# Shaping an antibody Fv against LYR motif-containing protein 4

The starting design is an antibody Fv that sits across a mostly helical face of LYR motif-containing protein 4 (isoform X3, from Bilateria). Every structure and outcome here is computed, with nothing measured at the bench.

Target sequence: MAASSRAQVLSLYRALLRESKKFSSYNYRTYAIRRIRDVFRENKNASDPKMVQALLDQAKDSLAIIQRQFTFD

Starting design: VH: QVQLVQSGAEVKKPGASVKVSCKASGYTFTDFEMHWVRQAPGQGLEWMGRINPKKGATKYAPRLQDRVTMTRDTSTSTVYMELSSLRSEDTAVYYCARLIPDEMNYWGQGTTVTVSS VL: DVVMTQSPLSLPVTLGQPASISCKSSQSLLFLFGIHTLNWFQQRPGQSPRRLIYEASKRDSGVPDRFSGSGSGTDFTLKISRVEAEDVGVYYCMQELYLPGTFGQGTRLEIK

The predicted pose of the binder on its target:
């Protein structure tokens, strides 16, 4: 994974974890945190640029989904 | 080994209240939210609300929000659902359920509440 | 409220034949990282509901592999590859991503 891509991945990982802790539902909060950790652990050694870009895109979309959830709560 | 055991059947008159209990065992009670779901005779399932047993925080279905109260007693690992101002359409089987998005679900055996004049 | 619409509502099936149940949600059930938080429940006559499928396609522990789930976004399908007598009951799709949690109307599967 290129150094700039690794920094972006780590930044999104931290943002996802931070926003997920705001879920009011305990079950969904812990679910979100588990899923985020699993995905980033499974991809920590990814080097294919297309796979890295897909992870970044999914992470950005996931951040938007978490933030939308707060409007419905 | 997880068990959710509910209180027995109830017969109530319109305007009364009912309080159903659900005693949990086989897991750490405060680690998971508890849901209540009801089913009128011959009808589908209706989600009523959920409670966080650690903090007691609740969320209710908007249709029932004015009449439903969920509480818990952590010393007995028991959640309670109270429905007030009962009507005949509240006749149903009431279930507690431990619903977790990616782990096993467990349901109580159901409590029949009959509302008749 | 997110509306969950099932079809058919009544499903007579010959033993050993496949069955298929559709569920449509009024909102996307997409969650993190491509997960769709759609659940399928079975309720056998006289019993409490039992979850069969979570995350649209994952079977709960102890669920026979003749049950499979698929779909994405707003369109989901439960399939039974070979219906057995014990599969008689009502099947519900369900979402809890949005409050309030909501169920489909139910599909009554019967052996004809």
């Amino acid at each position: 994974m290129a150094a700039s891509s690794r920094a972006q991945v780590l930044s999104l990982y931290r943002a996802l974890l931070r926003e997920s802790k705001k879920f009011s539902s305990y079950n969904y909060r812990t679910y979100a945190i588990r899923r985020i950790r699993d995905v980033f652990r499974e991809n920590k050694n990814a080097s294919d640029p297309k796979m890295v870009q897909a992870l970044l895109d999914q992470a950005k979309d996931s951040l938007a989904i978490i933030q939308r959830q707060f409007t419905f709560d | 080994q997880v068990q959710l055991v509910q209180s027995g059947a109830e017969v109530k008159k319109p305007g009364a209240s009912v309080k159903v209990s659900c005693k949990a065992s086989g897991y750490t009670f405060t680690d998971f939210e508890m849901h209540w779901v009801r089913q009128a005779p011959g009808q589908g399932l209706e989600w009523m609300g959920r409670i966080n047993p650690k903090k007691g925080a609740t969320k209710y279905a908007p249709r029932l929000q004015d009449r439903v109260t969920m509480t818990r007693d952590t010393s007995t690992s028991t959640v309670y659902m109270e429905l007030s101002s009962l009507r005949s359409e509240d006749t149903a089987v009431y279930y507690c359920a431990r619903l977790i998005p990616d782990e096993m679900n467990y349901w109580g055996q159901g409590t029949t509440v009959t509302v008749s004049s | 409220d997110v509306v969950m619409t099932q079809s058919p509502l009544s499903l007579p099936v010959t033993l050993g034949q496949p069955a298929s149940i559709s569920c449509k949600s009024s909102q996307s059930l997409l969650f993190l990282f491509g997960i769709h938080t759609l659940n399928w429940f079975q309720q056998r006559p006289g019993q409490s509901p039992r979850r069969l499928i979570y995350e649209a396609s994952k079977r709960d522990s102890g669920v026979p592999d003749r049950f499979s789930g698929s779909g994405s976004g707003t369109d989901f399908t439960l399939k039974i590859s070979r219906v057995e007598a014990e599969d008689v009951g009502v099947y519900y799709c369900m979402q809890e991503l949005y409050l309030p949690g909501t169920f489909g109307q139910g599909t009554r599967l019967e052996i004809k």

Binder residues are labelled HC for heavy chain or LC for light chain, and are numbered sequentially along each chain.

On the heavy-chain side, HC Glu33 hydrogen bonds to the stretch from target Ser25 to Asn27, where a loop runs into a helix. HC Pro101 rests against target Tyr28 and Tyr31, while HC Asp102 and Glu103 form salt bridges with target Arg34. The light chain lays a hydrophobic run of CDR-L1, LC Leu30 through Phe33, across the target's helices, and CDR-L3 reaches target Arg68, Gln69 and Phe72.

Each mutant is made from and compared with the current lead, the best design up to that point.

Mutant 1. Once HC Pro101 to Thr is made, the predicted interaction with the target is severely undermined. The proline, in CDR-H3, lies against the rings of target Tyr28 and Tyr31. The mutant cannot be placed reliably on the target, so its contacts are unknown. Proline offers a compact nonpolar surface and restricts the backbone, and losing either property could matter. The starting design remains the current lead.

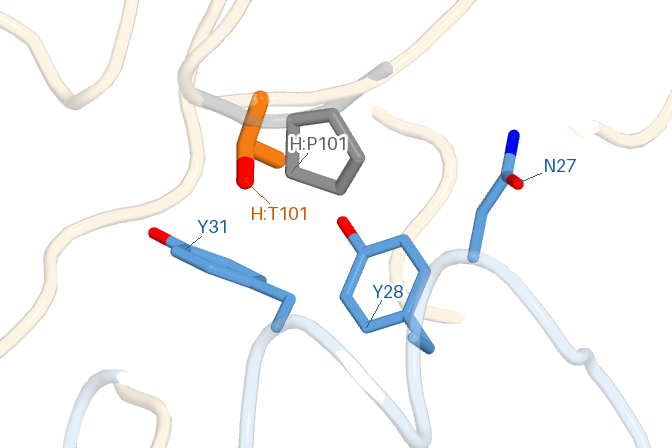
HC Pro101 to Thr near target Asn27, Tyr28 and Tyr31, overlaid on the earlier pose, with the old side chain gray, the new one orange and target residues blue. Only one of the repeated predictions is pictured each time, with dashes for its possible hydrogen bonds; the description keeps to bonds found in a majority of the models.

Mutant 2. In terms of predicted binding, HC Pro101 to Tyr makes the binder inferior to the current lead. An aromatic ring might seem a natural partner for target Tyr28 and Tyr31, but again no trustworthy pose emerges. Since both a small polar residue and a large aromatic one fall short, proline's particular shape or stiffness is probably what suits this spot.

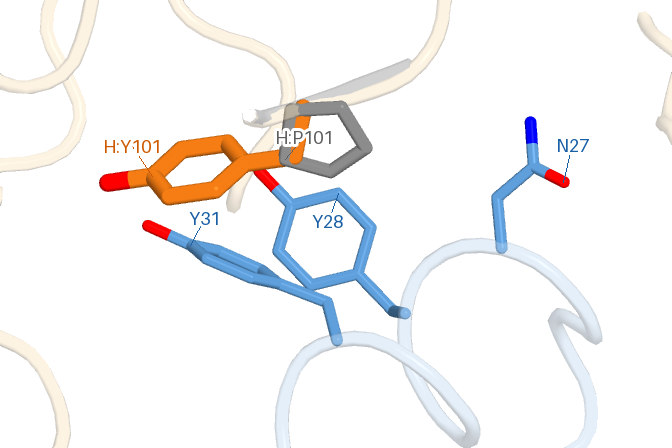
HC Pro101 to Tyr, overlaid on the earlier pose, with target Asn27, Tyr28 and Tyr31.

Mutant 3. Think of LC Gln27 to Ile as a neutral substitution for predicted binding. This CDR-L1 glutamine only grazes target Phe72, and isoleucine finds no consistent partner, so there seems little to gain or lose. Elsewhere, LC Phe33 slips away from target Phe40 at no evident cost. The glutamine stays.

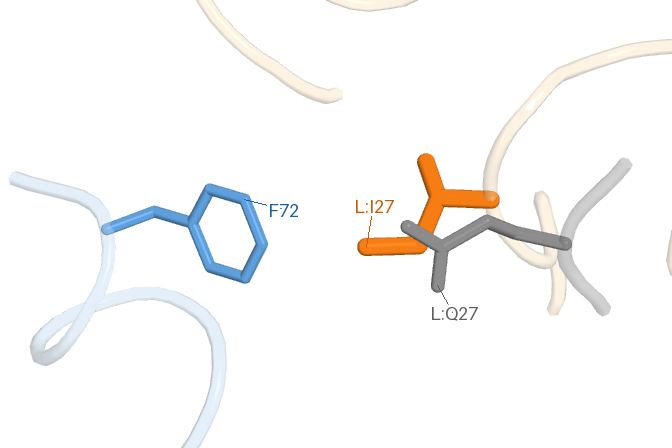
LC Gln27 to Ile, shown with target Phe72.

Mutant 4. When you put LC Glu96 to Gln into the binder, modelled affinity for the target holds. Both side chains lean on target Tyr28 from CDR-L3. Glutamine is about the size of glutamate but uncharged, which suggests that this contact does not need the charge. The current lead is unchanged.

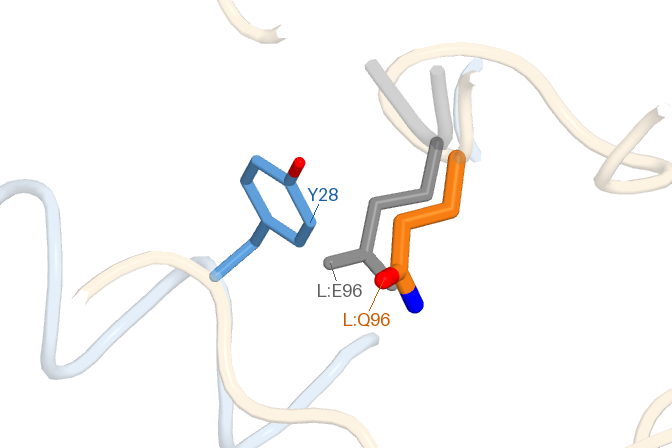
LC Glu96 to Gln beside target Tyr28.

Mutant 5. The binder is next modified through LC Phe33 to Ala, and its predicted affinity falls. The phenylalanine reaches between helices to target Leu16, Ile36, Val39, Phe40, Gln58 and Ala59, with a backbone hydrogen bond to target Ser62. Alanine keeps only target Val39. Other contacts shift too: HC Asp102 gains a salt bridge to target Arg35, while HC Glu103 loses its own to target Arg34. The likeliest cost is leaving a largely hydrophobic pocket empty, and the substitution is dropped.

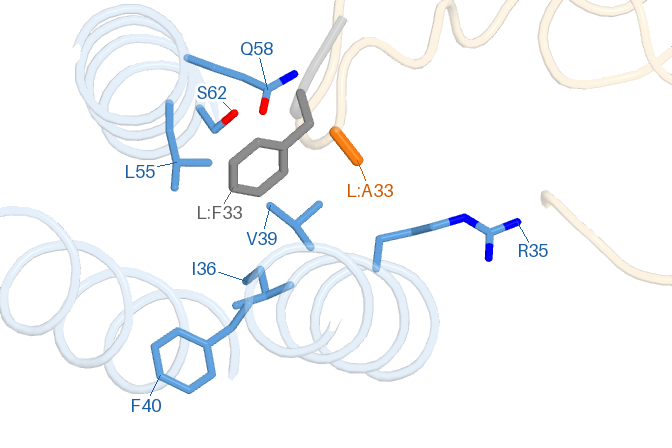
LC Phe33 to Ala among target Arg35, Ile36, Val39, Phe40, Leu55, Gln58 and Ser62.

Mutant 6. Once LC Leu32 to Lys is made, the modelled interaction is greatly weakened. The leucine nestles among target Ala32, Ile36, Ser62 and Ile66, whereas the lysine mutant has no dependable placement. A plausible reason is that this mostly nonpolar patch would strip water from lysine's charge without supplying an acidic partner. The leucine is kept.

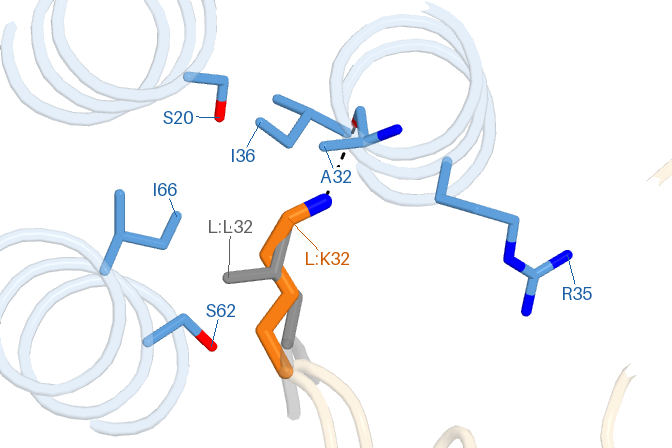
LC Leu32 to Lys with target Ala32, Ile36, Ser62 and Ile66.

Mutant 7. In terms of binding the target, LC Phe33 to Tyr is expected to leave the binder on par with the current lead. Tyrosine retains target Ile36, Val39 and Gln58, along with the backbone hydrogen bond to target Ser62. It gives up target Leu16, Phe40 and Ala59, and the HC Glu103 salt bridge also disappears. An aromatic ring apparently fills enough of the pocket even with a hydroxyl attached, but phenylalanine stays.

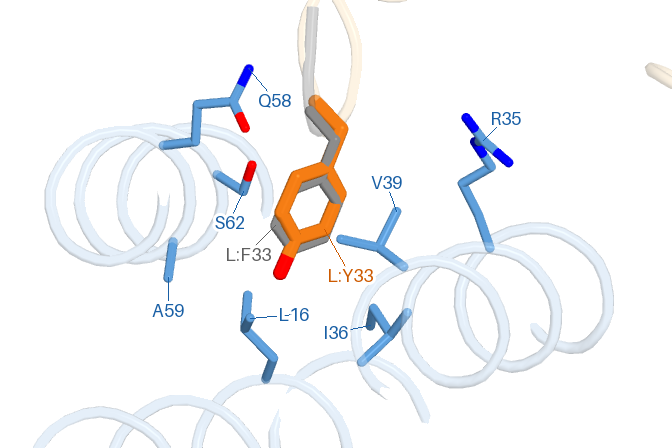
LC Phe33 to Tyr amid target Leu16, Ile36, Val39, Gln58, Ala59 and Ser62.

Mutant 8. Think of HC Asn52 to Trp as an upgrade to predicted binding. The short asparagine in CDR-H2 hardly reaches target Tyr26, while tryptophan settles against it. The broad indole ring probably helps by covering aromatic surface that was going unused, right beside the stretch held by HC Glu33. This mutant becomes the current lead.

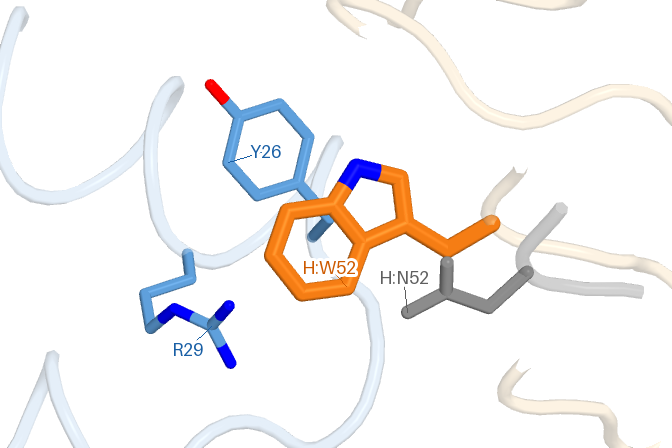
HC Asn52 to Trp with target Tyr26 and Arg29.

Mutant 9. When you put LC Glu96 to Gln into this new lead, computed affinity holds. The glutamine now only brushes target Tyr28, and HC Glu33 loses a hydrogen bond to the backbone of target Asn27. Neither change appears to matter much, and the charge again looks dispensable. The substitution is not carried forward.

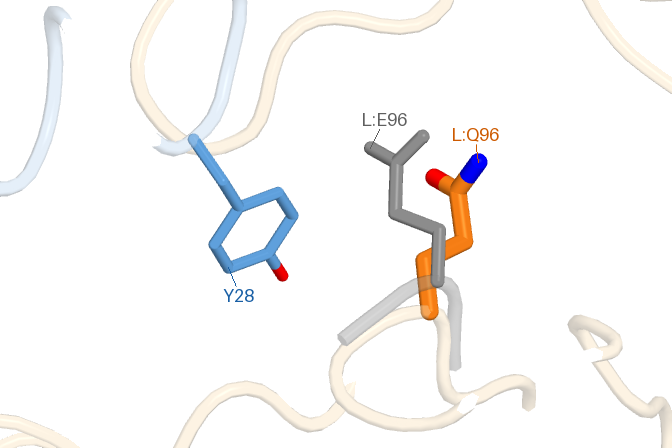
LC Glu96 to Gln, shown with target Tyr28.

Mutant 10. The next change is LC Phe33 to Asn, and predicted affinity falls. Asparagine touches target Val39 and hydrogen bonds to the backbone of target Arg35, whose side chain gains a salt bridge with LC Glu55. However, the contacts with target Leu16, Ile36, Gln58, Ala59 and Ser62 are gone. The new polar links seem a poor trade for a ring that fills the pocket, and the current lead stands.

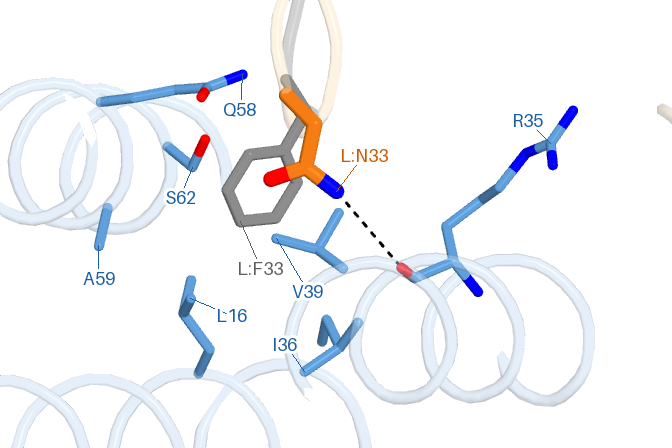
LC Phe33 to Asn among target Leu16, Arg35, Ile36, Val39, Gln58 and Ser62.

Mutant 11. Once LC Ile35 to Tyr is made, the predicted interaction is badly undermined. The isoleucine, in CDR-L1, lies along target Arg35. With tyrosine the pose is too uncertain for contacts to explain the loss. The longer ring may crowd the target helix or disturb the loop carrying LC Leu32 and Phe33. Isoleucine is retained.

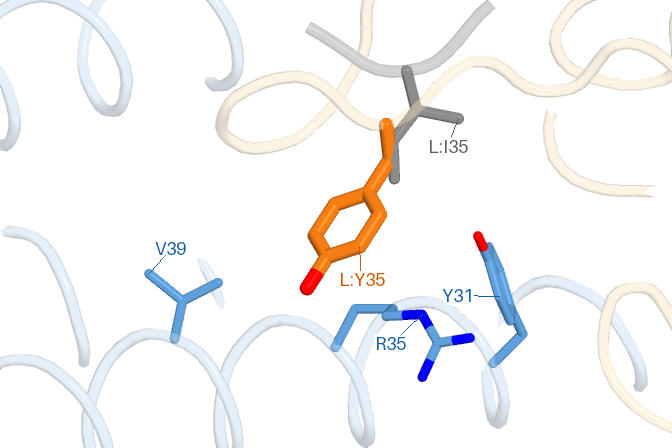
LC Ile35 to Tyr with target Tyr31, Arg35 and Val39.

Mutant 12. In terms of modelled binding, LC Phe33 to Ala, now alongside HC Trp52, makes the binder far inferior to the current lead. As before, alanine reaches only target Val39. Both HC Asp102 and LC Glu55 pick up salt bridges to target Arg35, yet these apparently cannot replace the lost hydrophobic packing. Phenylalanine keeps its place.

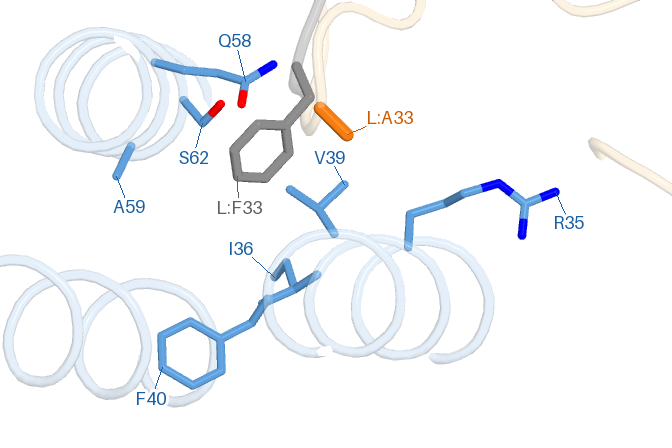
LC Phe33 to Ala with target Arg35, Ile36, Val39, Phe40, Gln58, Ala59 and Ser62.

Mutant 13. Think of LC Thr37 to Lys as a downgrade to predicted binding. This CDR-L1 threonine rests on target Tyr31. Lysine keeps that contact, adds a hydrogen bond to it and extends to target Tyr28, while LC Glu96 and Leu97 lose their packing against target Tyr28. New backbone hydrogen bonds also appear elsewhere, so the contacts give no simple explanation. Lysine may displace better-fitting neighbours or pay for burying its charge. The threonine stays.

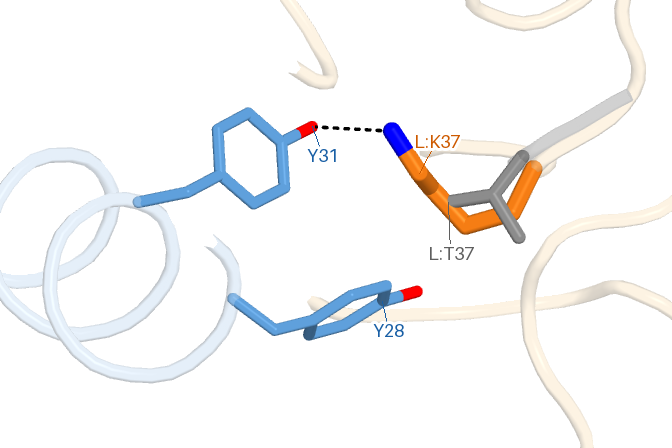
LC Thr37 to Lys beside target Tyr28 and Tyr31.

Mutant 14. When you put HC Phe32 to Tyr into the binder, expected affinity holds. Either ring in this CDR-H1 position makes only glancing contact with target Asn27. The added hydroxyl seems to meet neither a partner nor an obstacle, and the current lead is unchanged.

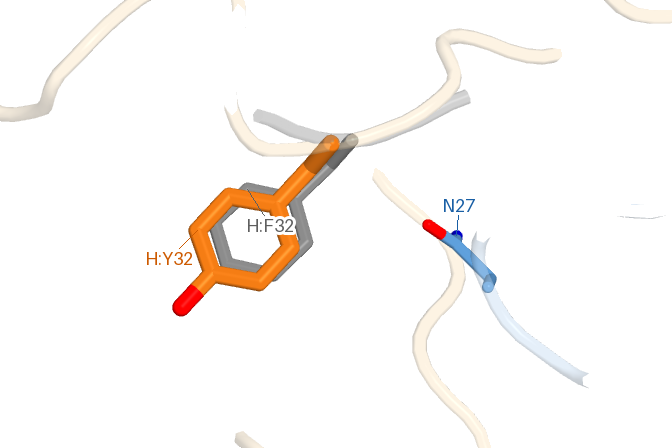
HC Phe32 to Tyr near target Asn27.

Mutant 15. The binder is modified through LC Leu99 to Asn, and its predicted affinity rises. This CDR-L3 position lies at the rim of the interface, where leucine just skims target Asp73 and asparagine just skims target Ser24. Such faint contacts do not explain the gain, though a small polar residue may suit these polar surroundings better. The mutant becomes the current lead, carrying both HC Trp52 and LC Asn99.

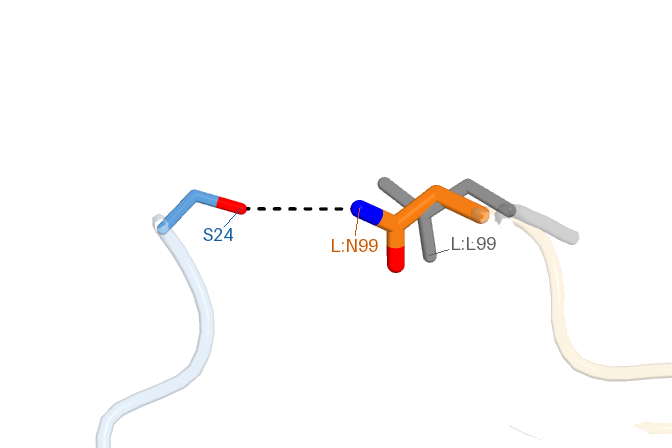
LC Leu99 to Asn, shown with target Ser24.

Mutant 16. Once HC Ile100 to Pro is made, the modelled interaction is about as strong as in the current lead. Both residues sit at the fringe of target Asn27. Next door in CDR-H3, HC Leu99 loses its backbone hydrogen bond to that asparagine, and HC Pro101 comes to rest against it. HC Glu103 also pairs with target Arg34, and LC Gln27 meets target Phe72. The gains and the loss may simply cancel, and isoleucine stays.

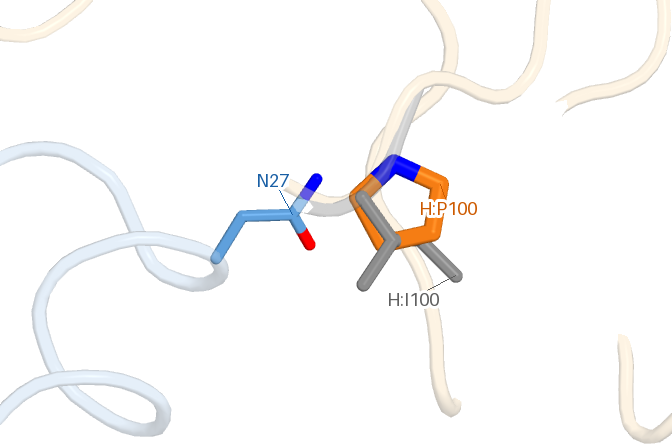
HC Ile100 to Pro near target Asn27.

Mutant 17. In terms of predicted binding, HC Glu33 to Phe leaves the binder far behind the current lead. From CDR-H1, the glutamate hydrogen bonds to target Ser25 and to the backbone of target Tyr26 and Asn27. Phenylalanine merely leans on target Ser25, and HC Arg50 loses its contact there. A carboxylate suits the exposed backbone NH groups at the start of a helix, whereas a phenyl ring cannot replace those bonds, which probably explains the drop. The glutamate is kept.

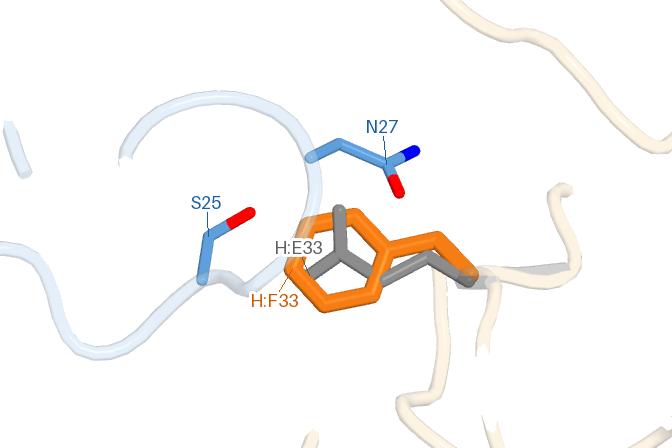
HC Glu33 to Phe with target Ser25 and Asn27, the previous binder overlaid on the new pose.

Mutant 18. Think of LC Leu97 to Phe as an upgrade to modelled binding. In the current lead, this CDR-L3 leucine touches target Tyr28 and Gln69. Phenylalanine keeps both, extends to target Phe23 and Ile65, and makes a backbone hydrogen bond to target Gln69. Nearby, LC Phe31 gives up target Phe23, while LC Leu32 and Phe33 gain backbone hydrogen bonds to target Arg35. The larger ring likely fills this hydrophobic space more completely. The substitution is carried forward.

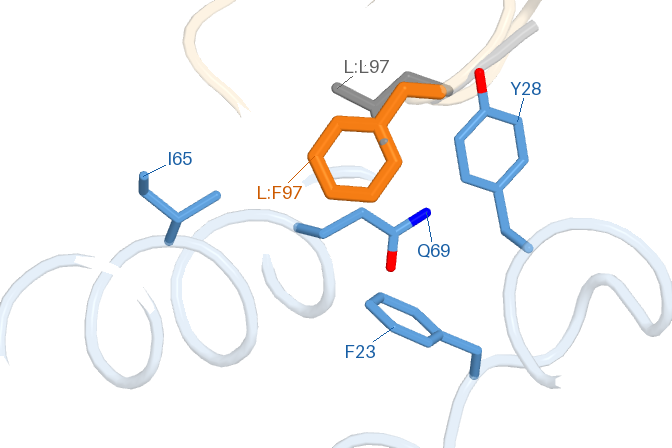
LC Leu97 to Phe among target Phe23, Tyr28, Ile65 and Gln69.

The best design overall is mutant 18, which combines HC Asn52 to Trp, LC Leu99 to Asn and LC Leu97 to Phe. It is predicted to bind far better than the starting design, and its interface is modelled with confidence. In this complex, LC Asn99 hydrogen bonds to target Asp73, a link not seen when that substitution was first made.

Final design: VH: QVQLVQSGAEVKKPGASVKVSCKASGYTFTDFEMHWVRQAPGQGLEWMGRIWPKKGATKYAPRLQDRVTMTRDTSTSTVYMELSSLRSEDTAVYYCARLIPDEMNYWGQGTTVTVSS VL: DVVMTQSPLSLPVTLGQPASISCKSSQSLLFLFGIHTLNWFQQRPGQSPRRLIYEASKRDSGVPDRFSGSGSGTDFTLKISRVEAEDVGVYYCMQEFYNPGTFGQGTRLEIK

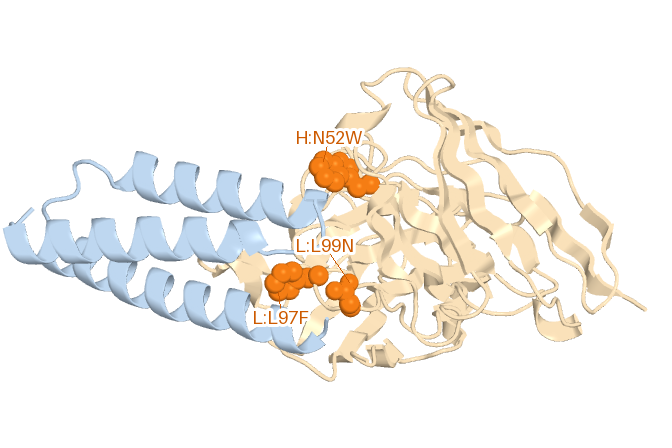
The whole final complex, with the target pale blue, the binder pale orange and the side chains that differ from the start as orange spheres.

So what does this target want from a binder? The predictions favor hydrophobic side chains against its helices. That means leucine at LC 32, against target Ala32, Ile36 and Ile66, and an aromatic ring at LC 33, by target Ile36, Val39 and Gln58, where phenylalanine and tyrosine do about equally well. They also favor large rings that reach more of the target's surface, with phenylalanine at LC 97 spanning target Phe23, Tyr28 and Ile65, and tryptophan at HC 52 covering target Tyr26.

Around that packing, the predictions favor glutamate at HC 33 to hydrogen bond with target Ser25 through Asn27, and proline at HC 101 against target Tyr28 and Tyr31. Asparagine is preferred over leucine at LC 99, for less certain reasons. LC 27, LC 96, HC 32 and HC 100 each tolerate the one alternative tried.

The changes to avoid, on these predictions, are lysine at LC 32 or LC 37, a small residue at LC 33, tyrosine at LC 35, phenylalanine at HC 33, and threonine or tyrosine at HC 101. Extra hydrogen bonds and salt bridges appear in several mutants with weaker predicted binding, so they should not be counted on to make up for lost hydrophobic packing.